Designing a nanobody against a DUF7344 domain

This site asks a binder to solve two chemical problems side by side: covering exposed hydrophobic side chains and accommodating a cluster of arginines with acidic neighbors. It lies on a mostly helical face of the target, a DUF7344 domain-containing protein from Haladaptataceae. All structures and binding effects here are computed predictions, not measurements.

Target sequence: MKTPNDQQTLSPDTVFDVLRNPRRQFVLAYLRQQNHPVTLTELARQTTAWEADVPVSEVDEESMKPVYTSLSHAQLPKLVDHGLLEYTSDDRRTVDTTGRMRILEADFDFTALVEPQRYYTE

Starting nanobody: EVQLVESGGGLVQPGGSLRLSCTASGMYSGNIFMGWYRQAPGNQRELAATIIYNGAILYADSVKGRFTISRDKNTVYLQMNSLKPEDTAVYYCHLAYFENFDTSIDYWGQGTQVTVSS

The two are predicted to dock like this:
């Protein structure tokens, strides 16, 4: 078991960099609820459903494609680079959370996802 | 054009309190989050507090328990209690705007000085 210093907190800049993207927030919240690795396709489907506020069964493949690309090429690599996720397959199509995720949870409550807030000018 | 108008800075003794506010105008419809960064002389700008996309709140460890961020529509507030000399900095309002959940544009206020000195 690592010492407490090896399990130290993420820097505030790292936490913000991780959490500033809504897709990364959703992916972390979703994976936190799972007790097993999840495929990139399932993550993309769930994320697309969440963004469109529709049941997962109503997600079409055209709307899922840009989300899959974003997760595959940008969002998951960033989460893996910060050690919050790990790929659990050689083809990088399955991911799971790491123990480092618990450090993030200590400072951020993922228990609920809310609708995006909109601002208006008068 | 998005504009951020900050107020509430000033000089205060250690242990004192200040309340910063920042009002955004000229925004598009969409998802936004707002927060506060600070920069002390000779240091890099650092996050102090922010309200992010899903309403969750993030504080820097150095201010947790003493600062409280809140938002009412297009205005964000930072209540700063139990102020210490180490909190002396220029505080910048920050707004990030999301059009499509993948790309954000960042806006910054001009900054307001907070000085904690006996």
């Amino acid at each position: 078991m690592k010492t407490p210093n090896d399990q130290q907190t993420l820097s505030p800049d790292t936490v913000f960099d991780v959490l500033r993207n809504p897709r990364r927030q959703f992916v972390l919240a979703y994976l936190r609820q799972q007790n097993h690795p999840v495929t990139l396709t399932e993550l993309a489907r769930q994320t697309t459903a969440w963004e469109a506020d529709v049941p997962v069964s109503e997600v079409d493949e055209e709307s899922m494609k840009p989300v899959y690309t974003s997760l595959s090429h940008a969002q998951l690599p960033k989460l893996v680079d910060h050690g919050l996720l790990e790929y659990t397959s050689d083809d990088r199509r399955t991911v799971d959370t790491t123990g480092r995720m618990r450090i993030l949870e200590a400072d951020f409550d993922f228990t609920a996802l809310v609708e995006p807030q909109r601002y208006y000018t008068e | 054009e998005v504009q951020l108008v900050e107020s509430g800075g000033g000089l205060v003794q250690p242990g004192g309190s200040l309340r910063l506010s920042c009002t955004a105008s000229g925004m598009y419809s969409g998802n936004i989050f707002m927060g506060w960064y600070r920069q002390a002389p000779g240091n890099q700008r650092e996050l102090a507090a922010t309200i992010i996309y899903n309403g969750a709140i993030l504080y820097a460890d150095s201010v947790k328990g003493r600062f409280t961020i809140s938002r009412d529509k297009n205005t964000v507030y930072l209540q700063m209690n139990s102020l210490k000399p180490e909190d002396t900095a220029v505080y910048y309002c920050h707004l990030a705007y999301f059009e499509n959940f993948d790309t954000s544009i960042d806006y910054w206020g001009q900054g307001t000085q907070v000085t904690v000195s006996s």

Numbering runs sequentially along each chain, without an antibody scheme. At the start, the nanobody's CDR2 covers the target's hydrophobic V15, F16, L19 and F108, while CDR3 meets the stretch from R20 to R23. Each step is built on and compared with the reference, the best design so far.

Together, F98->L and S104->E appear to improve predicted binding greatly. Both lie in CDR3. S104 hydrogen-bonds to the target's R20, whereas glutamate forms salt bridges with R20 and R24 and a hydrogen bond to N21, despite the like-charged D17 nearby. Leucine at 98 keeps the target's N21 and P22 but releases R20. The charge pairing is a plausible cause, though the pose also shifts and neither replacement is tested alone. This becomes the reference.

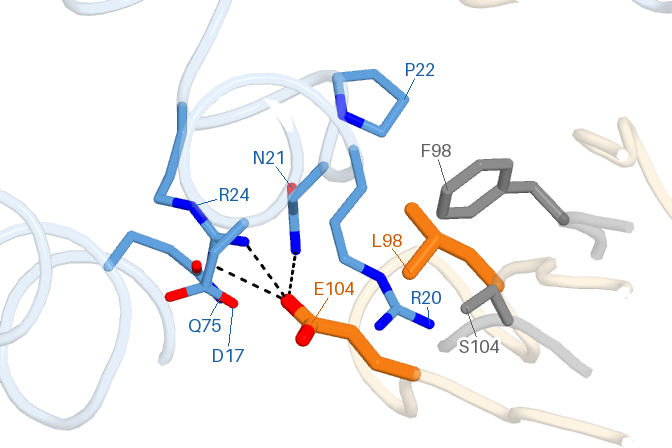
S104->E and F98->L, old side chains gray and new ones orange, with target residues including D17, R20, N21 and R24 in blue. Only one of the repeated predictions is pictured each time, with dashes for its possible hydrogen bonds; the description keeps to bonds found in a majority of the models.

For L58->V, L98->D and F101->Q, the prediction is unfavorable. In CDR2, the shorter valine loses the target's V15 and F16. In CDR3, aspartate hydrogen-bonds to the target's N21 but leaves P22, and glutamine leaves E51. Reduced nonpolar coverage may be the common cost. The reference stands.

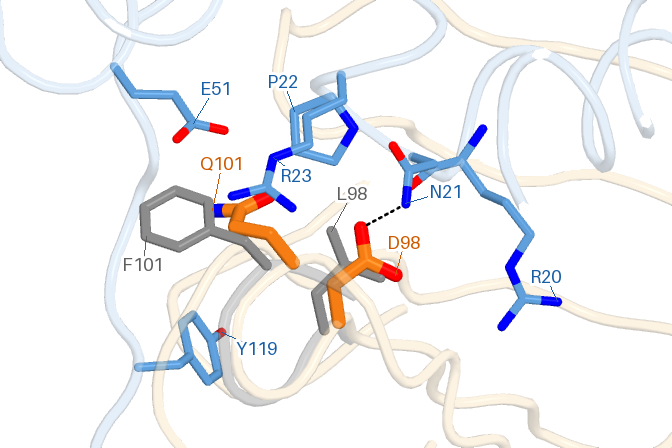
F101->Q and L98->D beside the target's N21, P22, R23 and E51.

Y53->S, N100->S and F101->Y register as a predicted affinity gain. In CDR2, serine 53 trades packing against the target's Q25 and L113 for a hydrogen bond to Q25. Y101 adds contact with the target's P22 and backbone hydrogen bonds to N21 and Q75, while S100 only grazes the target. The credit cannot be divided, and all three enter the reference.

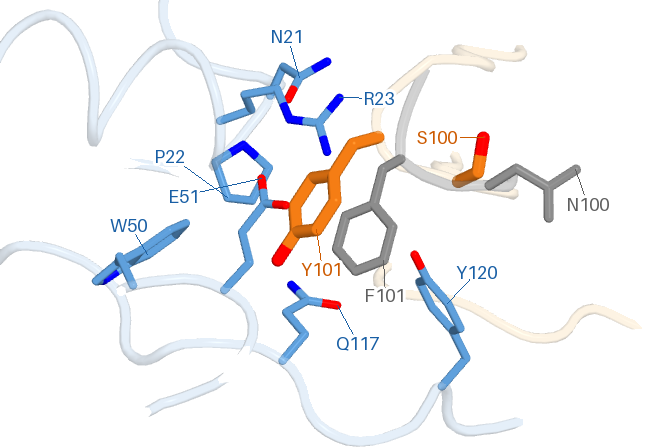
F101->Y and N100->S with the target's N21, P22, R23 and Y120.

G30->L, L58->E and D106->E appear to impair predicted binding severely and are dropped. No reliable pose emerges, so the new contacts are unknown. In the reference, G30 of CDR1 has no steady partner, D106 pairs with the target's R20, and L58 rests on its V15 and F16. A charge on that hydrophobic patch is a reasonable suspect.

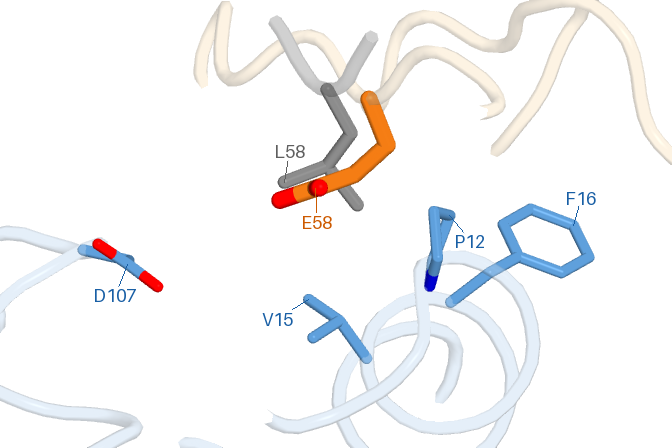
L58->E with the target's P12, V15, F16 and D107.

The computed effect of I52->V with L58->W is unfavorable, leaving the reference unchanged. I52 in CDR2 reaches the target's F16, L19 and F108, while valine merely brushes L113. Tryptophan keeps the target's F16 but exchanges V15 for P12, and the binder's L47 and S53 lose their hydrogen bonds. Redistributing bulk may unseat this face.

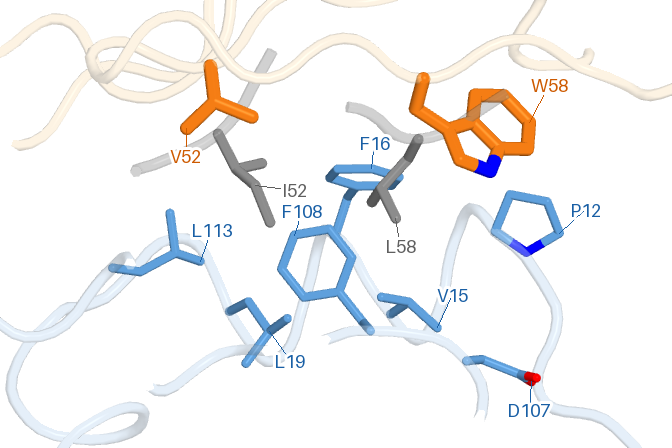
L58->W and I52->V among the target's P12, F16, L19 and F108.

N31->L with E104->L signals a large predicted affinity loss, and neither is kept. The complex cannot be placed with confidence. N31 in CDR1 only skims the target's Q117, so the likelier cause is the removal of E104, whose salt bridges to the target's R20 and R24 a leucine cannot make.

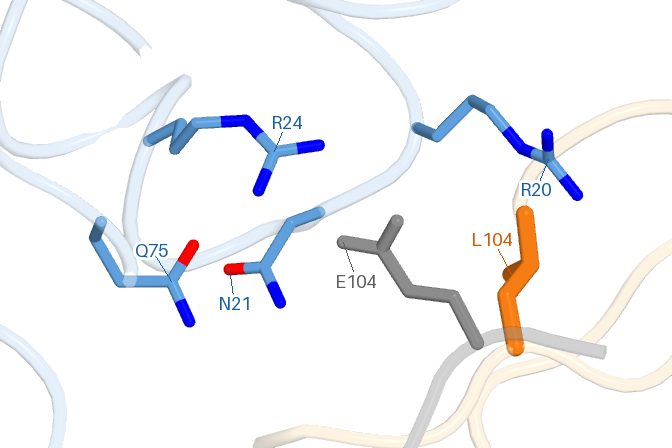
E104->L with the target's R20, N21, R24 and Q75.

Y28->I and S29->R appear to leave predicted binding about the same. In CDR1, Y28 gives up its contact with the target's T121, and both new side chains just graze Y120. This edge of the interface seems to contribute little, and the reference stays.

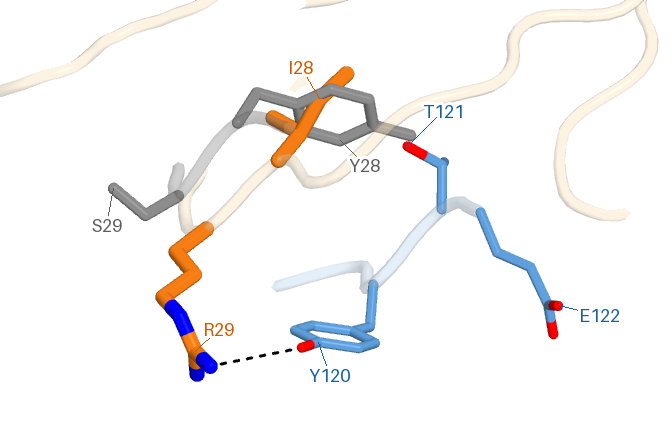
Y28->I and S29->R near the target's Y120, T121 and E122.

For A56->G, L58->I and Y101->F, the prediction is roughly neutral. Glycine in CDR2 nearly loses the target's F108, while isoleucine adds P12 and F108 to V15 and F16. Phenylalanine gains the target's W50, but the backbone hydrogen bond to Q75 goes. Gains and losses may cancel, and the set is not adopted.

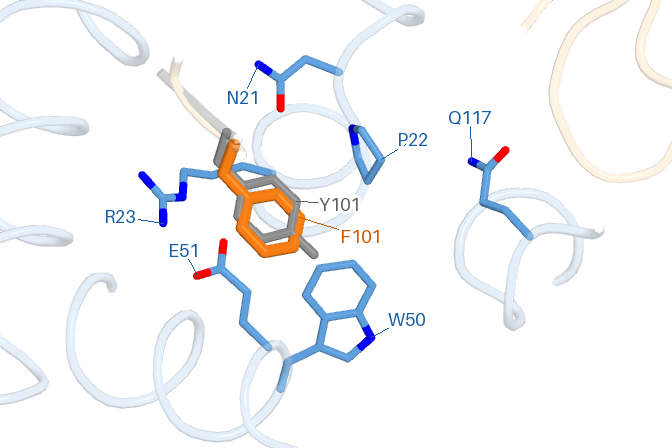
Y101->F beside the target's P22, R23, W50 and E51.

N31->S with E104->D registers as a predicted affinity loss and is set aside. Aspartate keeps the salt bridge to the target's R24 but loses the one to R20, which suggests that reach matters as well as charge. S31 now meets the target's P116, and the binder's S53 loses its hydrogen bond, so the cause is not isolated.

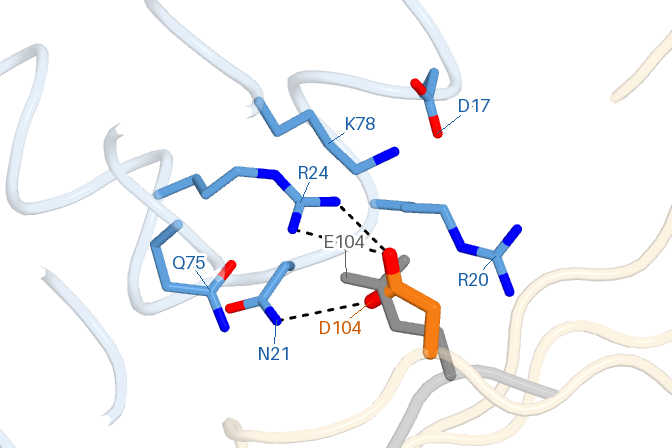
E104->D with the target's D17, R20, N21 and R24.

Y28->T, N31->I and L98->K appear to weaken modelled binding sharply, and the reference holds. There is no dependable pose to inspect. L98 lies against the target's N21 and P22, between R20 and R23 in sequence, so a lysine there could be repelled, although the CDR1 replacements may contribute.

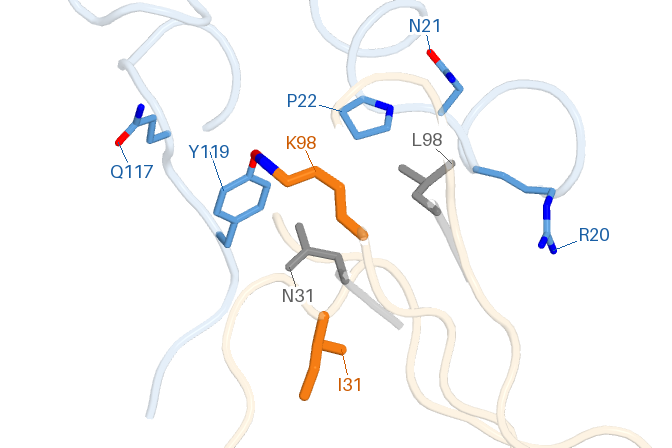
L98->K and N31->I with the target's R20, N21, P22 and Q117.

On its own, L58->I is computed to be favorable. Leucine touches the target's V15 and F16, and isoleucine keeps these while adding P12 and F108. The side chains are isomers, so the gain probably comes from shape, with branching nearer the backbone fitting this patch better. I58 joins the reference.

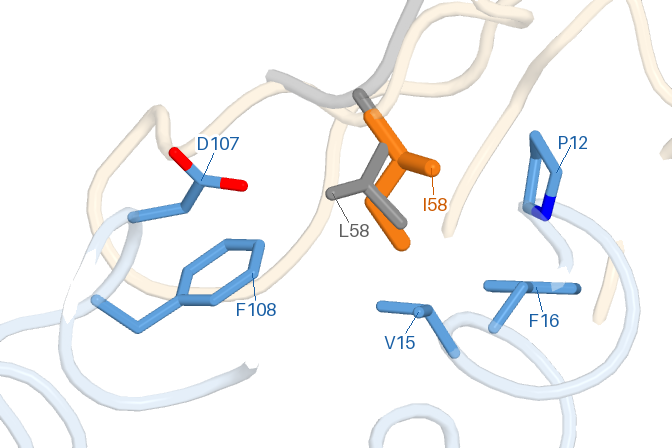
L58->I among the target's P12, V15, F16 and F108.

S53->N, Y59->F and D106->P signal a large drop in predicted affinity and are discarded. Position 53 still hydrogen-bonds to the target's Q25, and position 59 still skims its P12. Proline at 106 in CDR3, however, removes a salt bridge to the target's R20, and the binder's A96 comes away from the target's F16. Lost charge and a constrained backbone are the likeliest explanations.

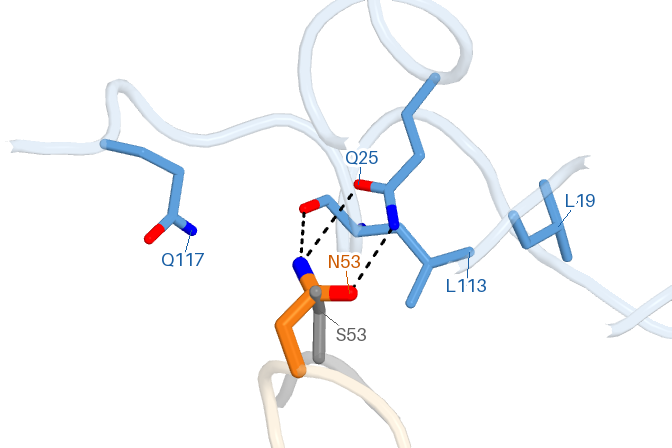
S53->N with the target's L19, Q25, L113 and Q117.

I52->S and Y101->F appear to impair predicted binding, so neither is retained. Serine has no stable contact where isoleucine covers the target's F16 and L19, and the neighboring S53 loses its hydrogen bond. Phenylalanine keeps the target's R23 and E51 but swaps P22 for Y120. As with valine, a smaller residue at 52 probably leaves hydrophobic surface uncovered.

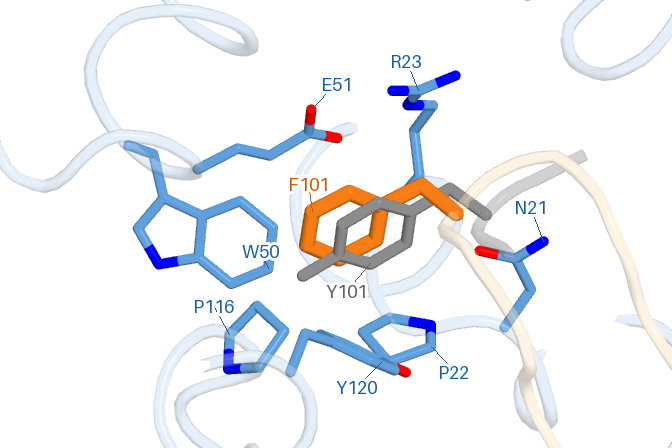
Y101->F with the target's P22, R23, E51 and Y120.

For A56->G alone, the prediction is unfavorable, and alanine stays. Its methyl group rests on the target's F108, whereas glycine only brushes L113. New contacts from the binder's N31 do not make up the difference. This cost may have masked the benefit of I58 when the two were tried together.

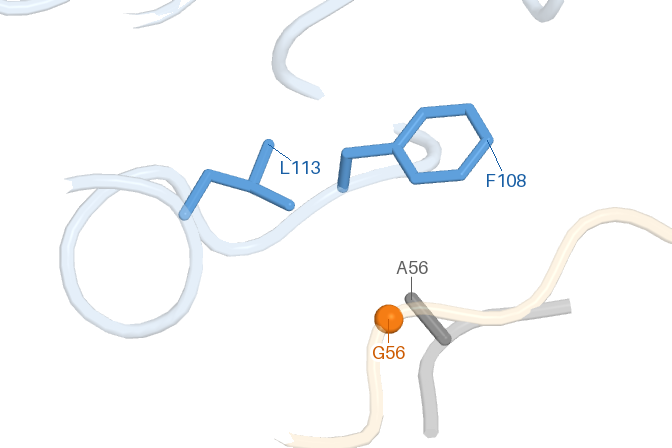
A56->G beside the target's F108 and L113.

N54->S registers as a predicted loss of affinity. This CDR2 asparagine hydrogen-bonds to the target's backbone at A112 and L113, and serine seems too short to do the same. The bond from the binder's S53 to the target's Q25 also disappears, suggesting that N54 helps position the loop. It remains in the reference.

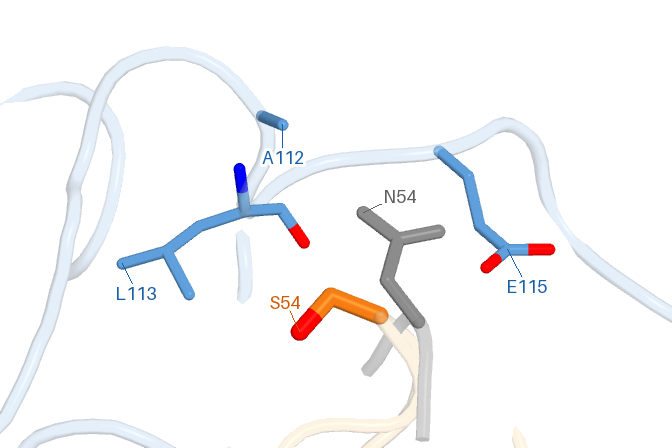
N54->S near the target's A112, L113 and E115.

I58->W, Y59->T and Y101->R appear to impair computed binding greatly and are not kept. Tryptophan loses the target's V15 and F16, and the binder's I52 lifts off the patch too. Arginine gives up the target's N21, P22 and E51 and sets a positive charge beside R23. Threonine forfeits only a marginal contact, so poor fit and repulsion probably dominate.

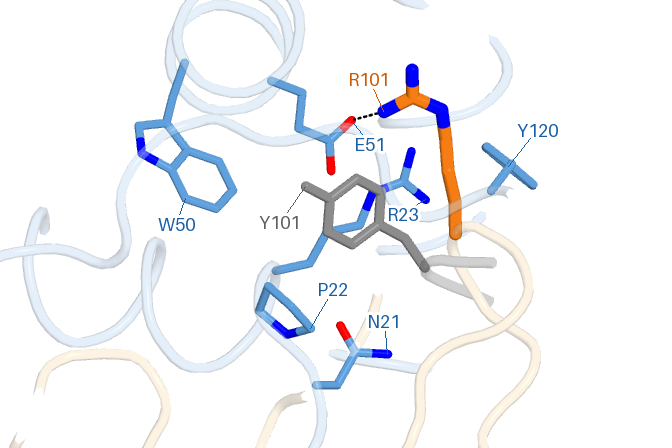
Y101->R with the target's N21, P22, R23 and E51.

The modelled effect of T50->S, S53->I and I57->D, all in CDR2, is unfavorable. Serine 50 still meets the target's F16, and aspartate 57 finds no steady partner. Isoleucine 53 trades the hydrogen bond to the target's Q25 for contact with V114, while the binder's N54 loses its bonds to the target backbone. Disruption of this polar network is a plausible cause. The reference is unchanged.

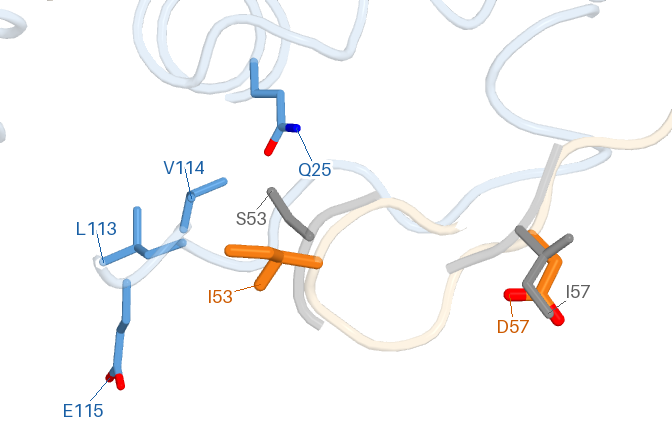
S53->I and I57->D with the target's Q25, L113 and V114.

D106->Y signals a large predicted affinity loss and is rejected. Tyrosine lies against the target's R20 and hydrogen-bonds to it, but the salt bridge is gone, and the binder's F33 and A96 lose contact with the target's R20 and F16, respectively. This lone replacement suggests that a neutral, bulky partner cannot stand in for the compact carboxylate.

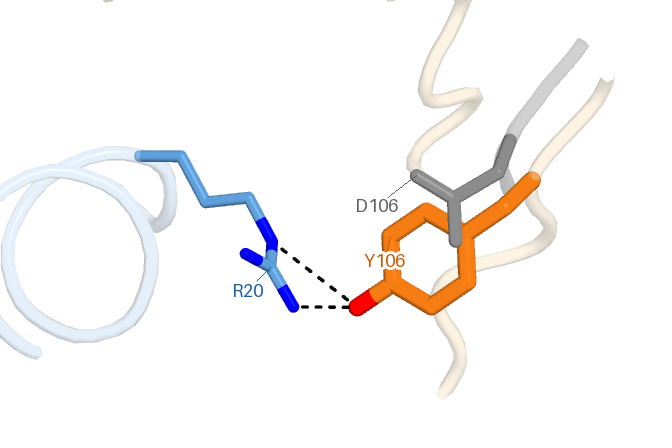
D106->Y beside the target's R20.

The best design overall carries Y53->S, L58->I, F98->L, N100->S, F101->Y and S104->E. It is predicted to bind far better than the starting nanobody, with a confidently modelled interface.

Final sequence: EVQLVESGGGLVQPGGSLRLSCTASGMYSGNIFMGWYRQAPGNQRELAATIISNGAIIYADSVKGRFTISRDKNTVYLQMNSLKPEDTAVYYCHLAYLESYDTEIDYWGQGTQVTVSS

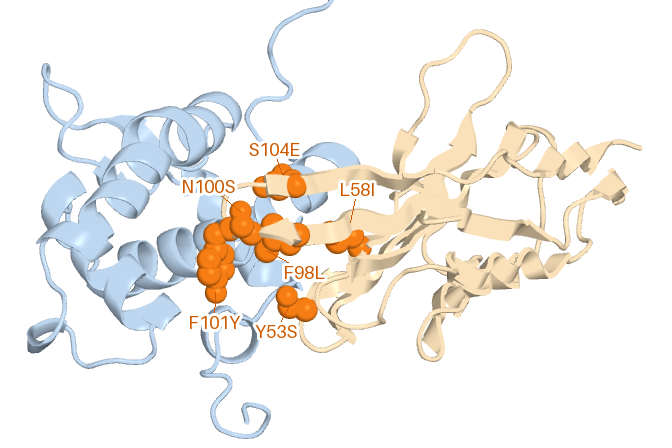
The whole final complex, target pale blue and binder pale orange, with side chains that differ from the start as orange spheres.

The predictions favor an acidic CDR3 facing the target's arginines: D102 for R23, E104 for R20 and R24, and D106 for R20. Length seems to matter, with glutamate preferred at 104. Beside these, they favor leucine at 98 and an aromatic ring at 101 around the target's P22. In CDR2, they favor closely fitted aliphatic side chains, I52, A56 and I58, over the target's P12, V15, F16, L19 and F108, edged by hydrogen bonds from the binder's S53 and N54.

The clearest things to avoid, each predicted from a lone replacement, are trading the acid at 106 for tyrosine, shortening N54 and removing the methyl of A56. Combined replacements also argue, less directly, against positive charge at 98 or 101, a hydrophobic residue at 104, proline at 106, a smaller residue at 52, and a charged or oversized one at 58.